# A nanobody against the C-terminal part of a ModE repressor domain protein

The target is the C-terminal part of a ModE repressor domain protein from Campylobacterales: MVVKVKTWIEDDSEHLIFGGGKTQVLELIDETGSISEASKKVGMNYKKAWTHIKILQEYIEDDLVVVNKGRESGGTTLTPKAKELILKYKQLEAEVKAYSTKRFQEIFIADGNVIHCTKDKQDV

The starting nanobody, numbered sequentially rather than by an antibody scheme, is: EVQLLESGGGLVQPGGSLRLSCAASGFSFSLSYMSWVRQAPGKGPEWVSGILPLGNLTYYARSVKGRFTISRDNSKNTLYLQMNSLRAEDTAVYYCARDDYFNPNPTSWEYFDYRGQGTLVTVSS

Predicted starting complex, target first:
């Protein structure tokens, strides 16, 4: 058995600020140099991807990308702030997953609390 | 295109040491989780070790903890595995893998979308 965890960050009004999907778009911009290519790779249209970046920049009150006009593929780069946020989110995600794995073993396995799943059981 | 190239495998006696290297290109290596995974002949894949993008946290399978050390050099886009006190059961093909969703105990390839061709480690007397 394996426990899985998802994390995301919202403001006090439950608006999505940052999560795995927004981290993935930023990473792909760093890899490709292009918001258009990054959005294609995650299956998101360009306008939606750009809107999400602008919303995040507003919440953090800082830039996440620098757009340079007139060049193919080399038009967009991440700021140092964007890379910092990606690294912080990835550290949070890894620590939560490692802790959840440890606690699952302690709570569900080590104290005799064993979840049994048998192939012979069928629902009516 | 993501490329991962493992090297450093070979034949070694029990109790010996080897250092594996993995040259990475085609992705943001310094922003990626990285892992070592191995596959013994006739067996499924086994996760060995993982490391965070900054290298500040490392994780190990129970079978290798205390004997293996994962590290990375982000200025060279290179991942390393130092293997000490090798045993016959460590014989496997070792793969360098980019891990999109960090999973410290994967039991299948479904968690590793990108891996290299592997390097063979044989521990034999």
């Amino acid at each position: 058995m394996v426990v899985k965890v998802k994390t995301w960050i919202e403001d006090d009004s439950e608006h999505l600020i940052f999560g795995g999907g927004k981290t993935q778009v930023l990473e792909l911009i760093d890899e490709t140099g292009s918001i258009s290519e990054a959005s294609k790779k995650v299956g998101m249209n360009y306008k939606k991807a750009w809107t999400h970046i602008k919303i995040l920049q507003e919440y953090i009150e800082d830039d996440l990308v620098v757009v340079n006009k007139g060049r193919e593929s080399g038009g967009t780069t991440l700021t140092p702030k964007a890379k910092e946020l990606i690294l912080k989110y990835k550290q949070l995600e890894a620590e939560v997953k490692a802790y959840s794995t440890k606690r699952f073993q302690e709570i569900f396995i080590a104290d005799g609390n064993v979840i049994h799943c048998t192939k012979d059981k069928q629902d009516v | 295109e993501v490329q991962l190239l493992e090297s450093g495998g070979g034949l070694v006696q029990p109790g010996g040491s080897l250092r594996l290297s993995c040259a990475a290109s085609g992705f943001s290596f310094s922003l990626s989780y990285m892992s070592w995974v191995r596959q013994a002949p006739g067996k499924g894949p086994e996760w060995v070790s993982g490391i965070l993008p900054l290298g500040n946290l490392t994780y190990y399978a129970r079978s290798v903890k205390g004997r293996f050390t994962i590290s990375r050099d982000n200025s060279k886009n290179t991942l390393y595995l130092q293997m000490n006190s090798l045993r016959a059961e460590d014989t496997a093909v070792y793969y360098c893998a980019r891990d999109d969703y960090f999973n410290p105990n994967p039991t299948s390839w479904e968690y590793f979308d990108y891996r290299g061709q592997g390097t063979l480690v044989t521990v034999s007397s």

Every structure and every shift in binding described here comes from computation, not from measurement.

## Contacts across the three loops

What happens if the binder takes two substitutions together, L to N at position 52 and Y to L at position 111? In CDR2, L52 rests against the target's Q91 and A94, while in CDR3, Y111 lies along the target's K4 and hydrogen bonds to it.

Predicted affinity falls, and the starting design remains the incumbent, the best design so far. The variant cannot be placed reliably on the target. Losing a hydrophobic side chain at 52 or a hydroxyl at 111 could each be responsible.

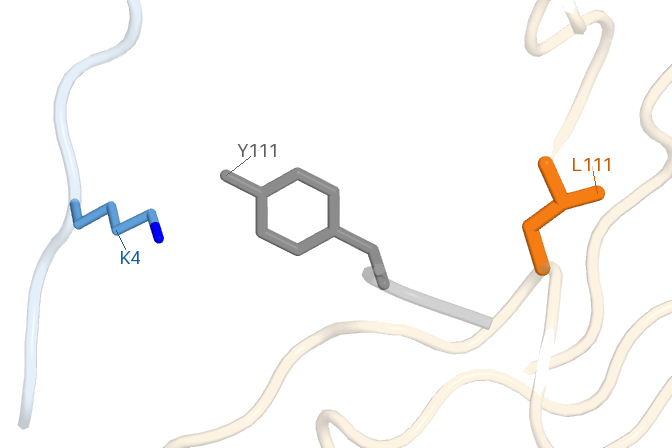
Y to L at position 111 near target K4, overlaid on the earlier pose, with the old side chain gray, the new one orange and the target blue. In every panel, a dashed line is a polar contact in that particular model; the text goes by what most predictions agree on, which may be fewer bonds.

How does S to K at position 28 fare? This CDR1 serine hydrogen bonds to the target's D30.

The variant is inferior by the score, and its position on the target is uncertain. Lysine might seem a natural partner for aspartate, but it is probably too long to reproduce serine's close hydrogen bond.

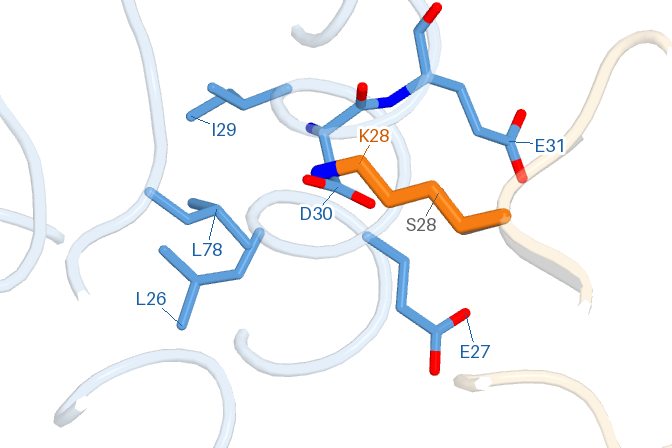
S to K at position 28, overlaid on the earlier pose, near target E27, D30 and E31.

What about a conservative pair, L to I at position 52 and R to K at position 98? The leucine touches the target's Q91 and A94, and the CDR3 arginine forms a salt bridge with the target's E31.

This design is predicted to bind more tightly, and both substitutions pass into the incumbent. I52 keeps only the contact with Q91, and K98 just grazes the target's E27 and E31. The binder's Y33 also loses contact with target A94, and its L54 with target L87. These thinner contacts do not explain the gain, and neither substitution can be credited alone.

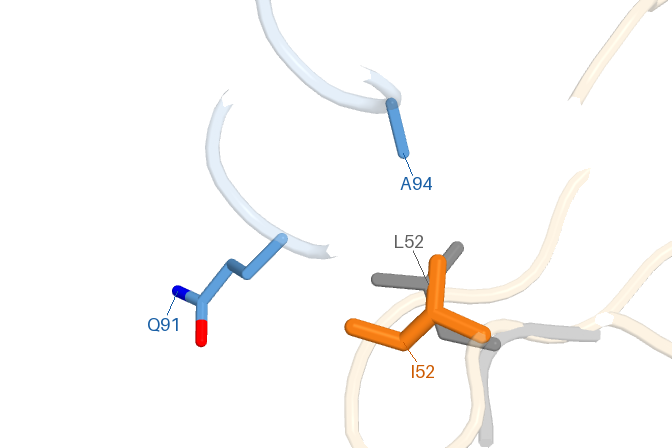
L to I at position 52, with target Q91 and A94.

What if S to N at position 28 is combined with I to L at position 52, restoring the leucine? The serine sits against the target's D30 and hydrogen bonds to it, and the isoleucine meets the target's Q91.

Predicted affinity falls steeply, and no dependable complex emerges. Asparagine may be too bulky beside D30, or leucine may fit less well than isoleucine, but this step cannot separate the two.

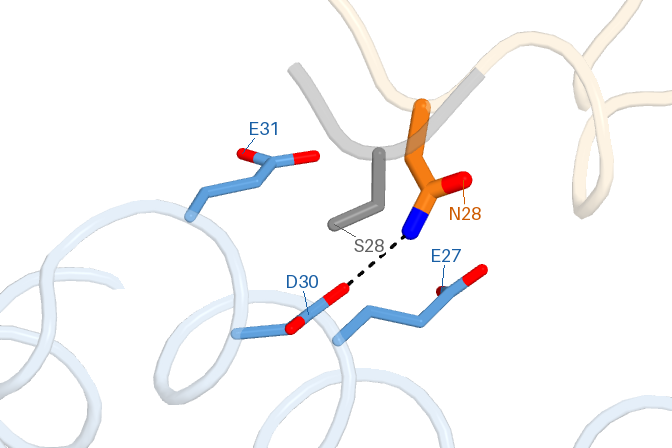
S to N at position 28, with target E27, D30 and E31.

## Along the target's helical face around K90

What follows from N to W at position 103? This CDR3 asparagine only brushes the target's K4.

The variant is far inferior by the score, with no trustworthy placement. A light contact need not mean spare room: the large indole may crowd the interface or alter the shape of CDR3.

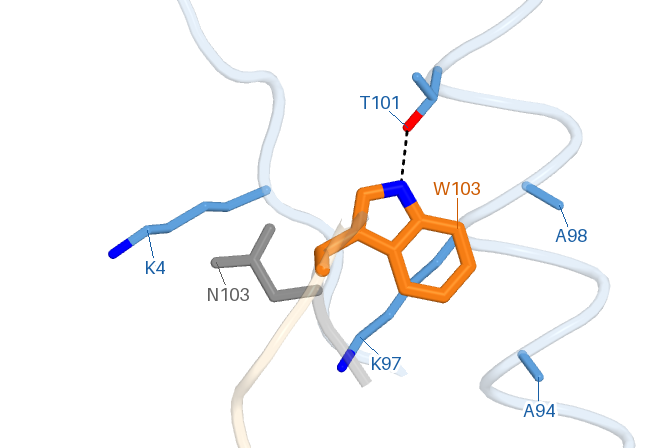
N to W at position 103, with target K4, A94, K97, A98 and T101.

How does CDR2 respond to P to N at position 53? The proline nestles against the target's L87 and K90.

The design is predicted to bind much more weakly, and its new contacts are unresolved. Proline restrains the backbone and offers a nonpolar ring to leucine and to the carbon chain of lysine. A polar, more flexible asparagine probably gives up both benefits.

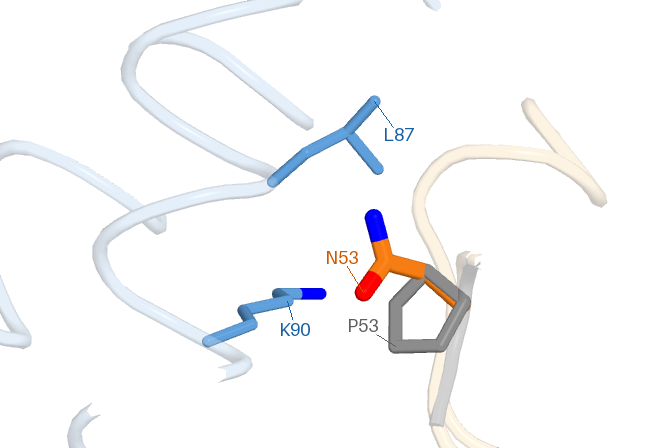
P to N at position 53, overlaid on the earlier pose, with target L87 and K90.

What does Y to E at position 33 do? This CDR1 tyrosine lies against the target's K90 and hydrogen bonds both to that residue's backbone and to the target's E93.

Predicted affinity falls sharply, leaving no clear binding arrangement. Glutamate could in principle pair with K90, but it lacks the ring and would likely bring negative charge close to E93.

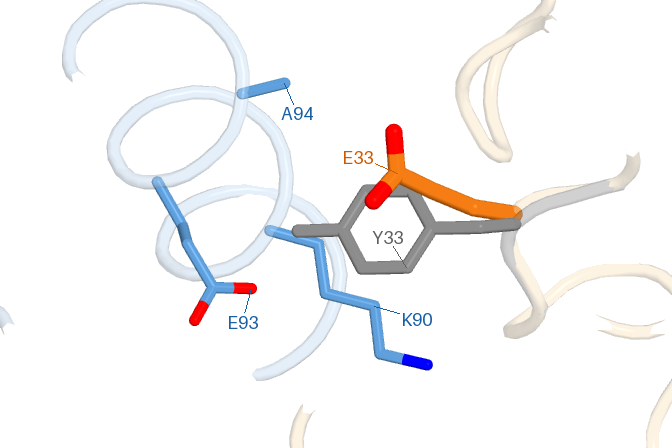
Y to E at position 33, overlaid on the earlier pose, with target K90, E93 and A94.

And the opposite charge, Y to R at position 33, replacing the same contacts with target K90 and E93?

This too is far inferior by the score, and its placement is just as doubtful. Since both charges fare badly, repulsion alone is an unlikely explanation. The site more plausibly depends on tyrosine's flat ring and precisely placed hydroxyl.

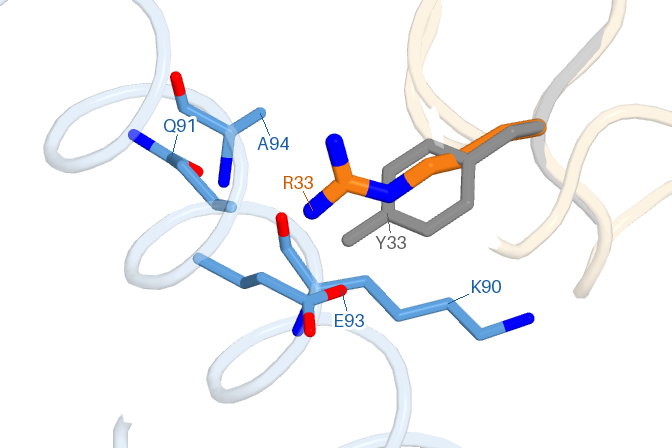
Y to R at position 33, overlaid on the earlier pose, with target K90, Q91, E93 and A94.

## The outer positions of CDR1 and CDR2

What comes of S to P at position 28, where the serine touches and hydrogen bonds to the target's D30?

The variant is predicted to bind far more weakly, and the modelled complex is unreliable. Proline has no hydrogen bond donor and restricts the backbone, so it may both remove the bond to D30 and distort CDR1.

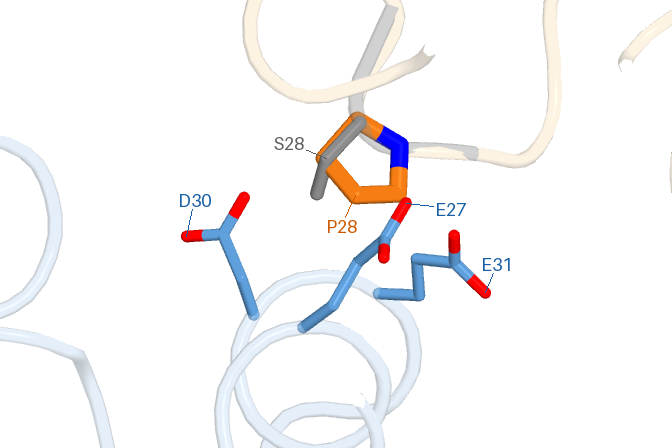
S to P at position 28, overlaid on the earlier pose, with target E27, D30 and E31.

What is the effect of Y to A at position 59? This CDR2 tyrosine covers the target's A98.

There is a large fall in predicted affinity, and no settled pose to inspect. A target alanine projects very little, so the binder probably has to supply the reach and surface area, which another alanine cannot do.

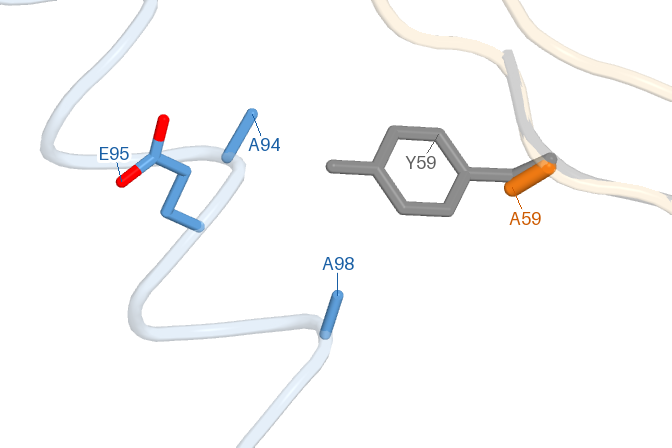
Y to A at position 59, overlaid on the earlier pose, with target A94, E95 and A98.

How about F to R at position 27? In the incumbent, this CDR1 phenylalanine makes only glancing contact with the target's E31.

The result is inferior by the score, so phenylalanine stays. The arginine lies against the target's D30 and E31, but no salt bridge appears. It may pay for shedding water without gaining a good charge pair, or the ring may have helped support the loop.

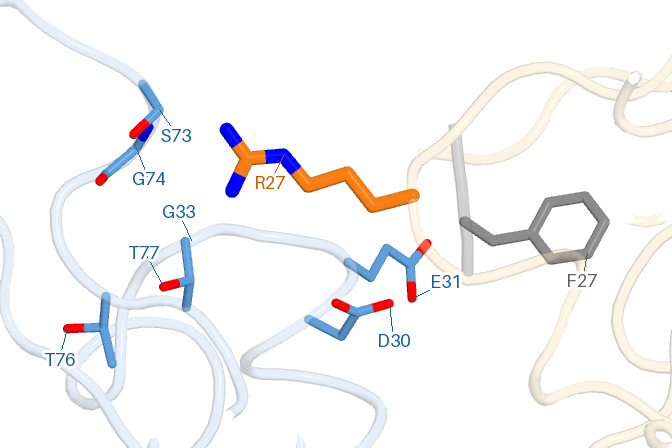
F to R at position 27, with the old binder overlaid on the new pose, near target D30 and E31.

## CDR3 and the neighbouring CDR2

What happens with D to K at position 100, a charge reversal at a CDR3 residue that has no lasting contact with the target?

Predicted affinity rises, and K100 joins the incumbent. The lysine has no lasting contact either, so direct interactions do not account for the result. A longer-range electrostatic effect or a shift in the loop's preferred shape is possible.

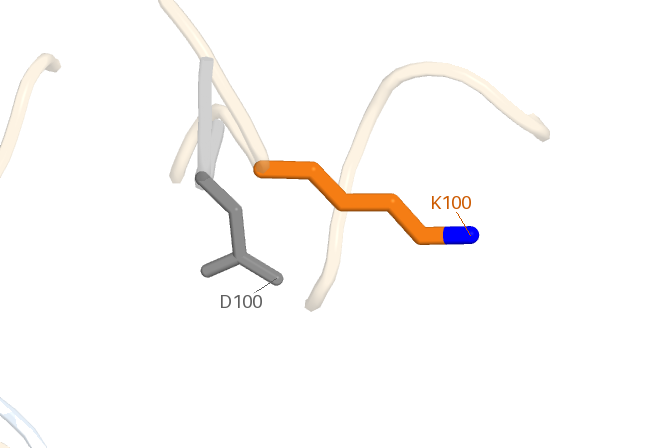
D to K at position 100, with no target residue close enough to be drawn.

Where does I to S at position 52 lead? The CDR2 isoleucine presses against the target's Q91.

The variant is predicted to bind much more weakly than the new incumbent and finds no convincing placement. Serine is small and polar, so lost nonpolar bulk is a likely cause. That agrees with the earlier step that put asparagine here, although it carried a second substitution.

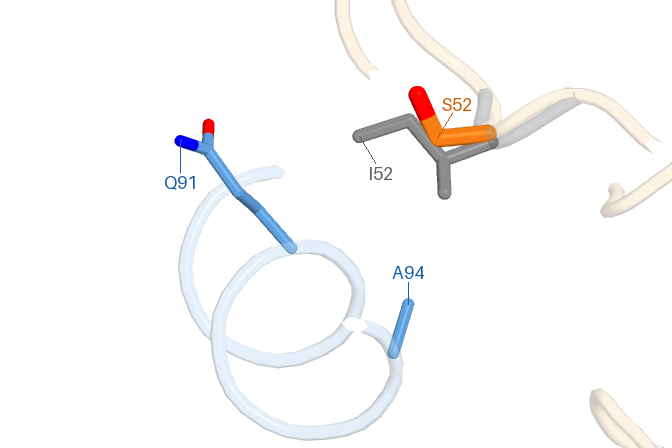
I to S at position 52, overlaid on the earlier pose, with target Q91 and A94.

What does P to L at position 104 bring? This CDR3 proline sits against the target's K97 and T101.

The design is superior by the score and becomes the incumbent. L104 now rests on the target's A98. The binder's F102 gives up its packing and backbone hydrogen bond with target K97, while the binder's Y101 gains a backbone hydrogen bond to that lysine and its Y114 gains a hydrogen bond to target E31. Leucine's nonpolar side chain suits an alanine surface, and removing the proline may let CDR3 settle differently.

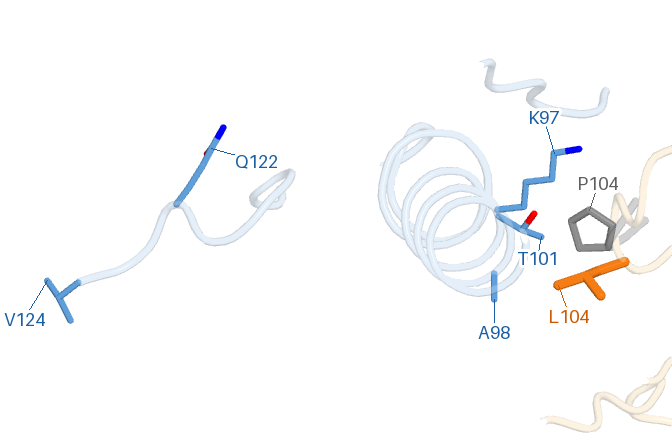
P to L at position 104, near target K97, A98 and T101.

## CDR1 and the target's acidic patch

How does the design fare with S to E at position 32? This CDR1 serine hydrogen bonds to the target's E27.

Predicted affinity falls, and the serine is kept. The glutamate forms a salt bridge with the target's K90, but also sits close to the like charges of the target's E27 and E31. The salt bridge that the binder's K98 makes with E27 in the incumbent disappears, as does the bond from its Y114 to E31. Repulsion and these losses probably outweigh the new pair.

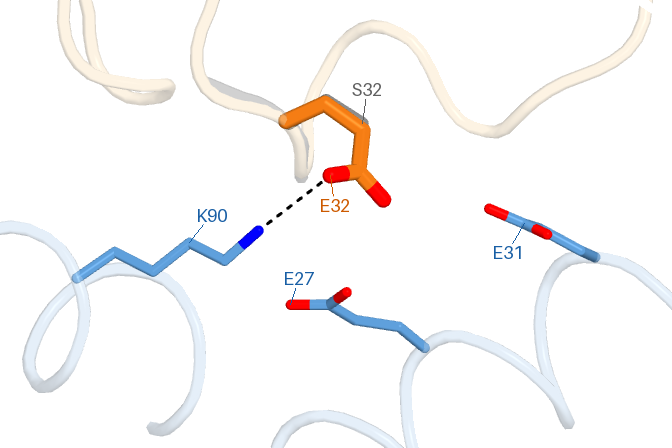
S to E at position 32, with target E27, E31 and K90.

What does an added methyl group do, in S to T at position 28? The serine here hydrogen bonds to the target's D30.

The variant is predicted to bind more weakly, and the incumbent stands. Threonine keeps the bond to D30 and adds a backbone hydrogen bond with target E31. However, the binder's L31 loses contact with D30, and its S32 and K98 lose their hydrogen bond and salt bridge to target E27. The extra bulk seems to shift the loop, which fits the poorer results of the variants with lysine, asparagine or proline here.

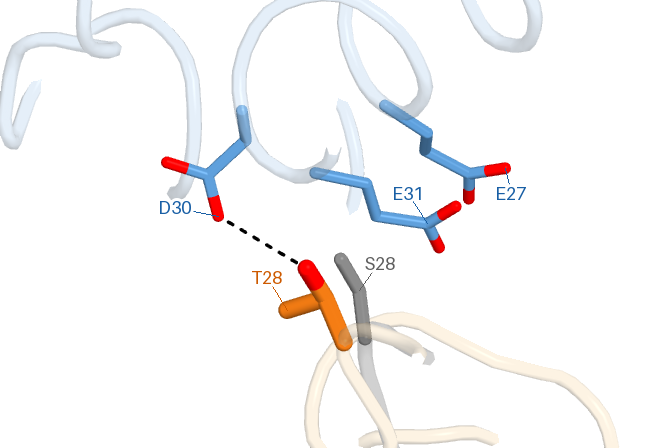
S to T at position 28, with target E27, D30 and E31.

## The interface as a whole

The best design overall carries L to I at position 52, R to K at position 98, D to K at position 100 and P to L at position 104. It is far superior to the start by the score, and its interface is predicted with confidence.

Its sequence is: EVQLLESGGGLVQPGGSLRLSCAASGFSFSLSYMSWVRQAPGKGPEWVSGIIPLGNLTYYARSVKGRFTISRDNSKNTLYLQMNSLRAEDTAVYYCAKDKYFNLNPTSWEYFDYRGQGTLVTVSS

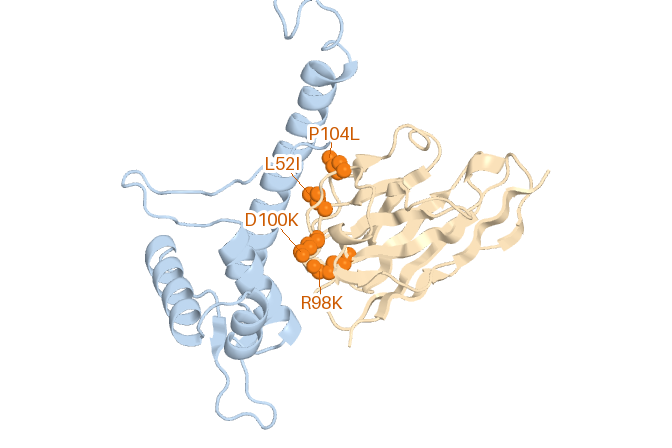
The whole final complex, with the target pale blue, the binder pale orange and the side chains that differ from the start as orange spheres.

At the target's acidic patch of E27, D30 and E31, the predictions favor small hydrogen bond donors, with serine at binder positions 28 and 32. Alongside them, the binder's K98 pairs with E27, while its F27 and Y114 meet E31.

Along the target's helical face from K83 to A98, they favor nonpolar and aromatic side chains. The binder's L31 and P53 cover the area around target L87, its Y33 engages K90 and E93, and its I52 and L57 meet Q91. Farther along, the binder's F102 rests on A94, its Y59 and L104 cover A98, and its Y101 makes a backbone hydrogen bond with K97. Away from direct contact, lysine is preferred to aspartate at binder position 100.

In the binder, the predictions argue against larger residues or proline at 28, negative charge at 32, either charge at 33, arginine at 27 and tryptophan at 103. They also disfavor trading the packing side chains at 52, 53 and 59 for small or polar ones.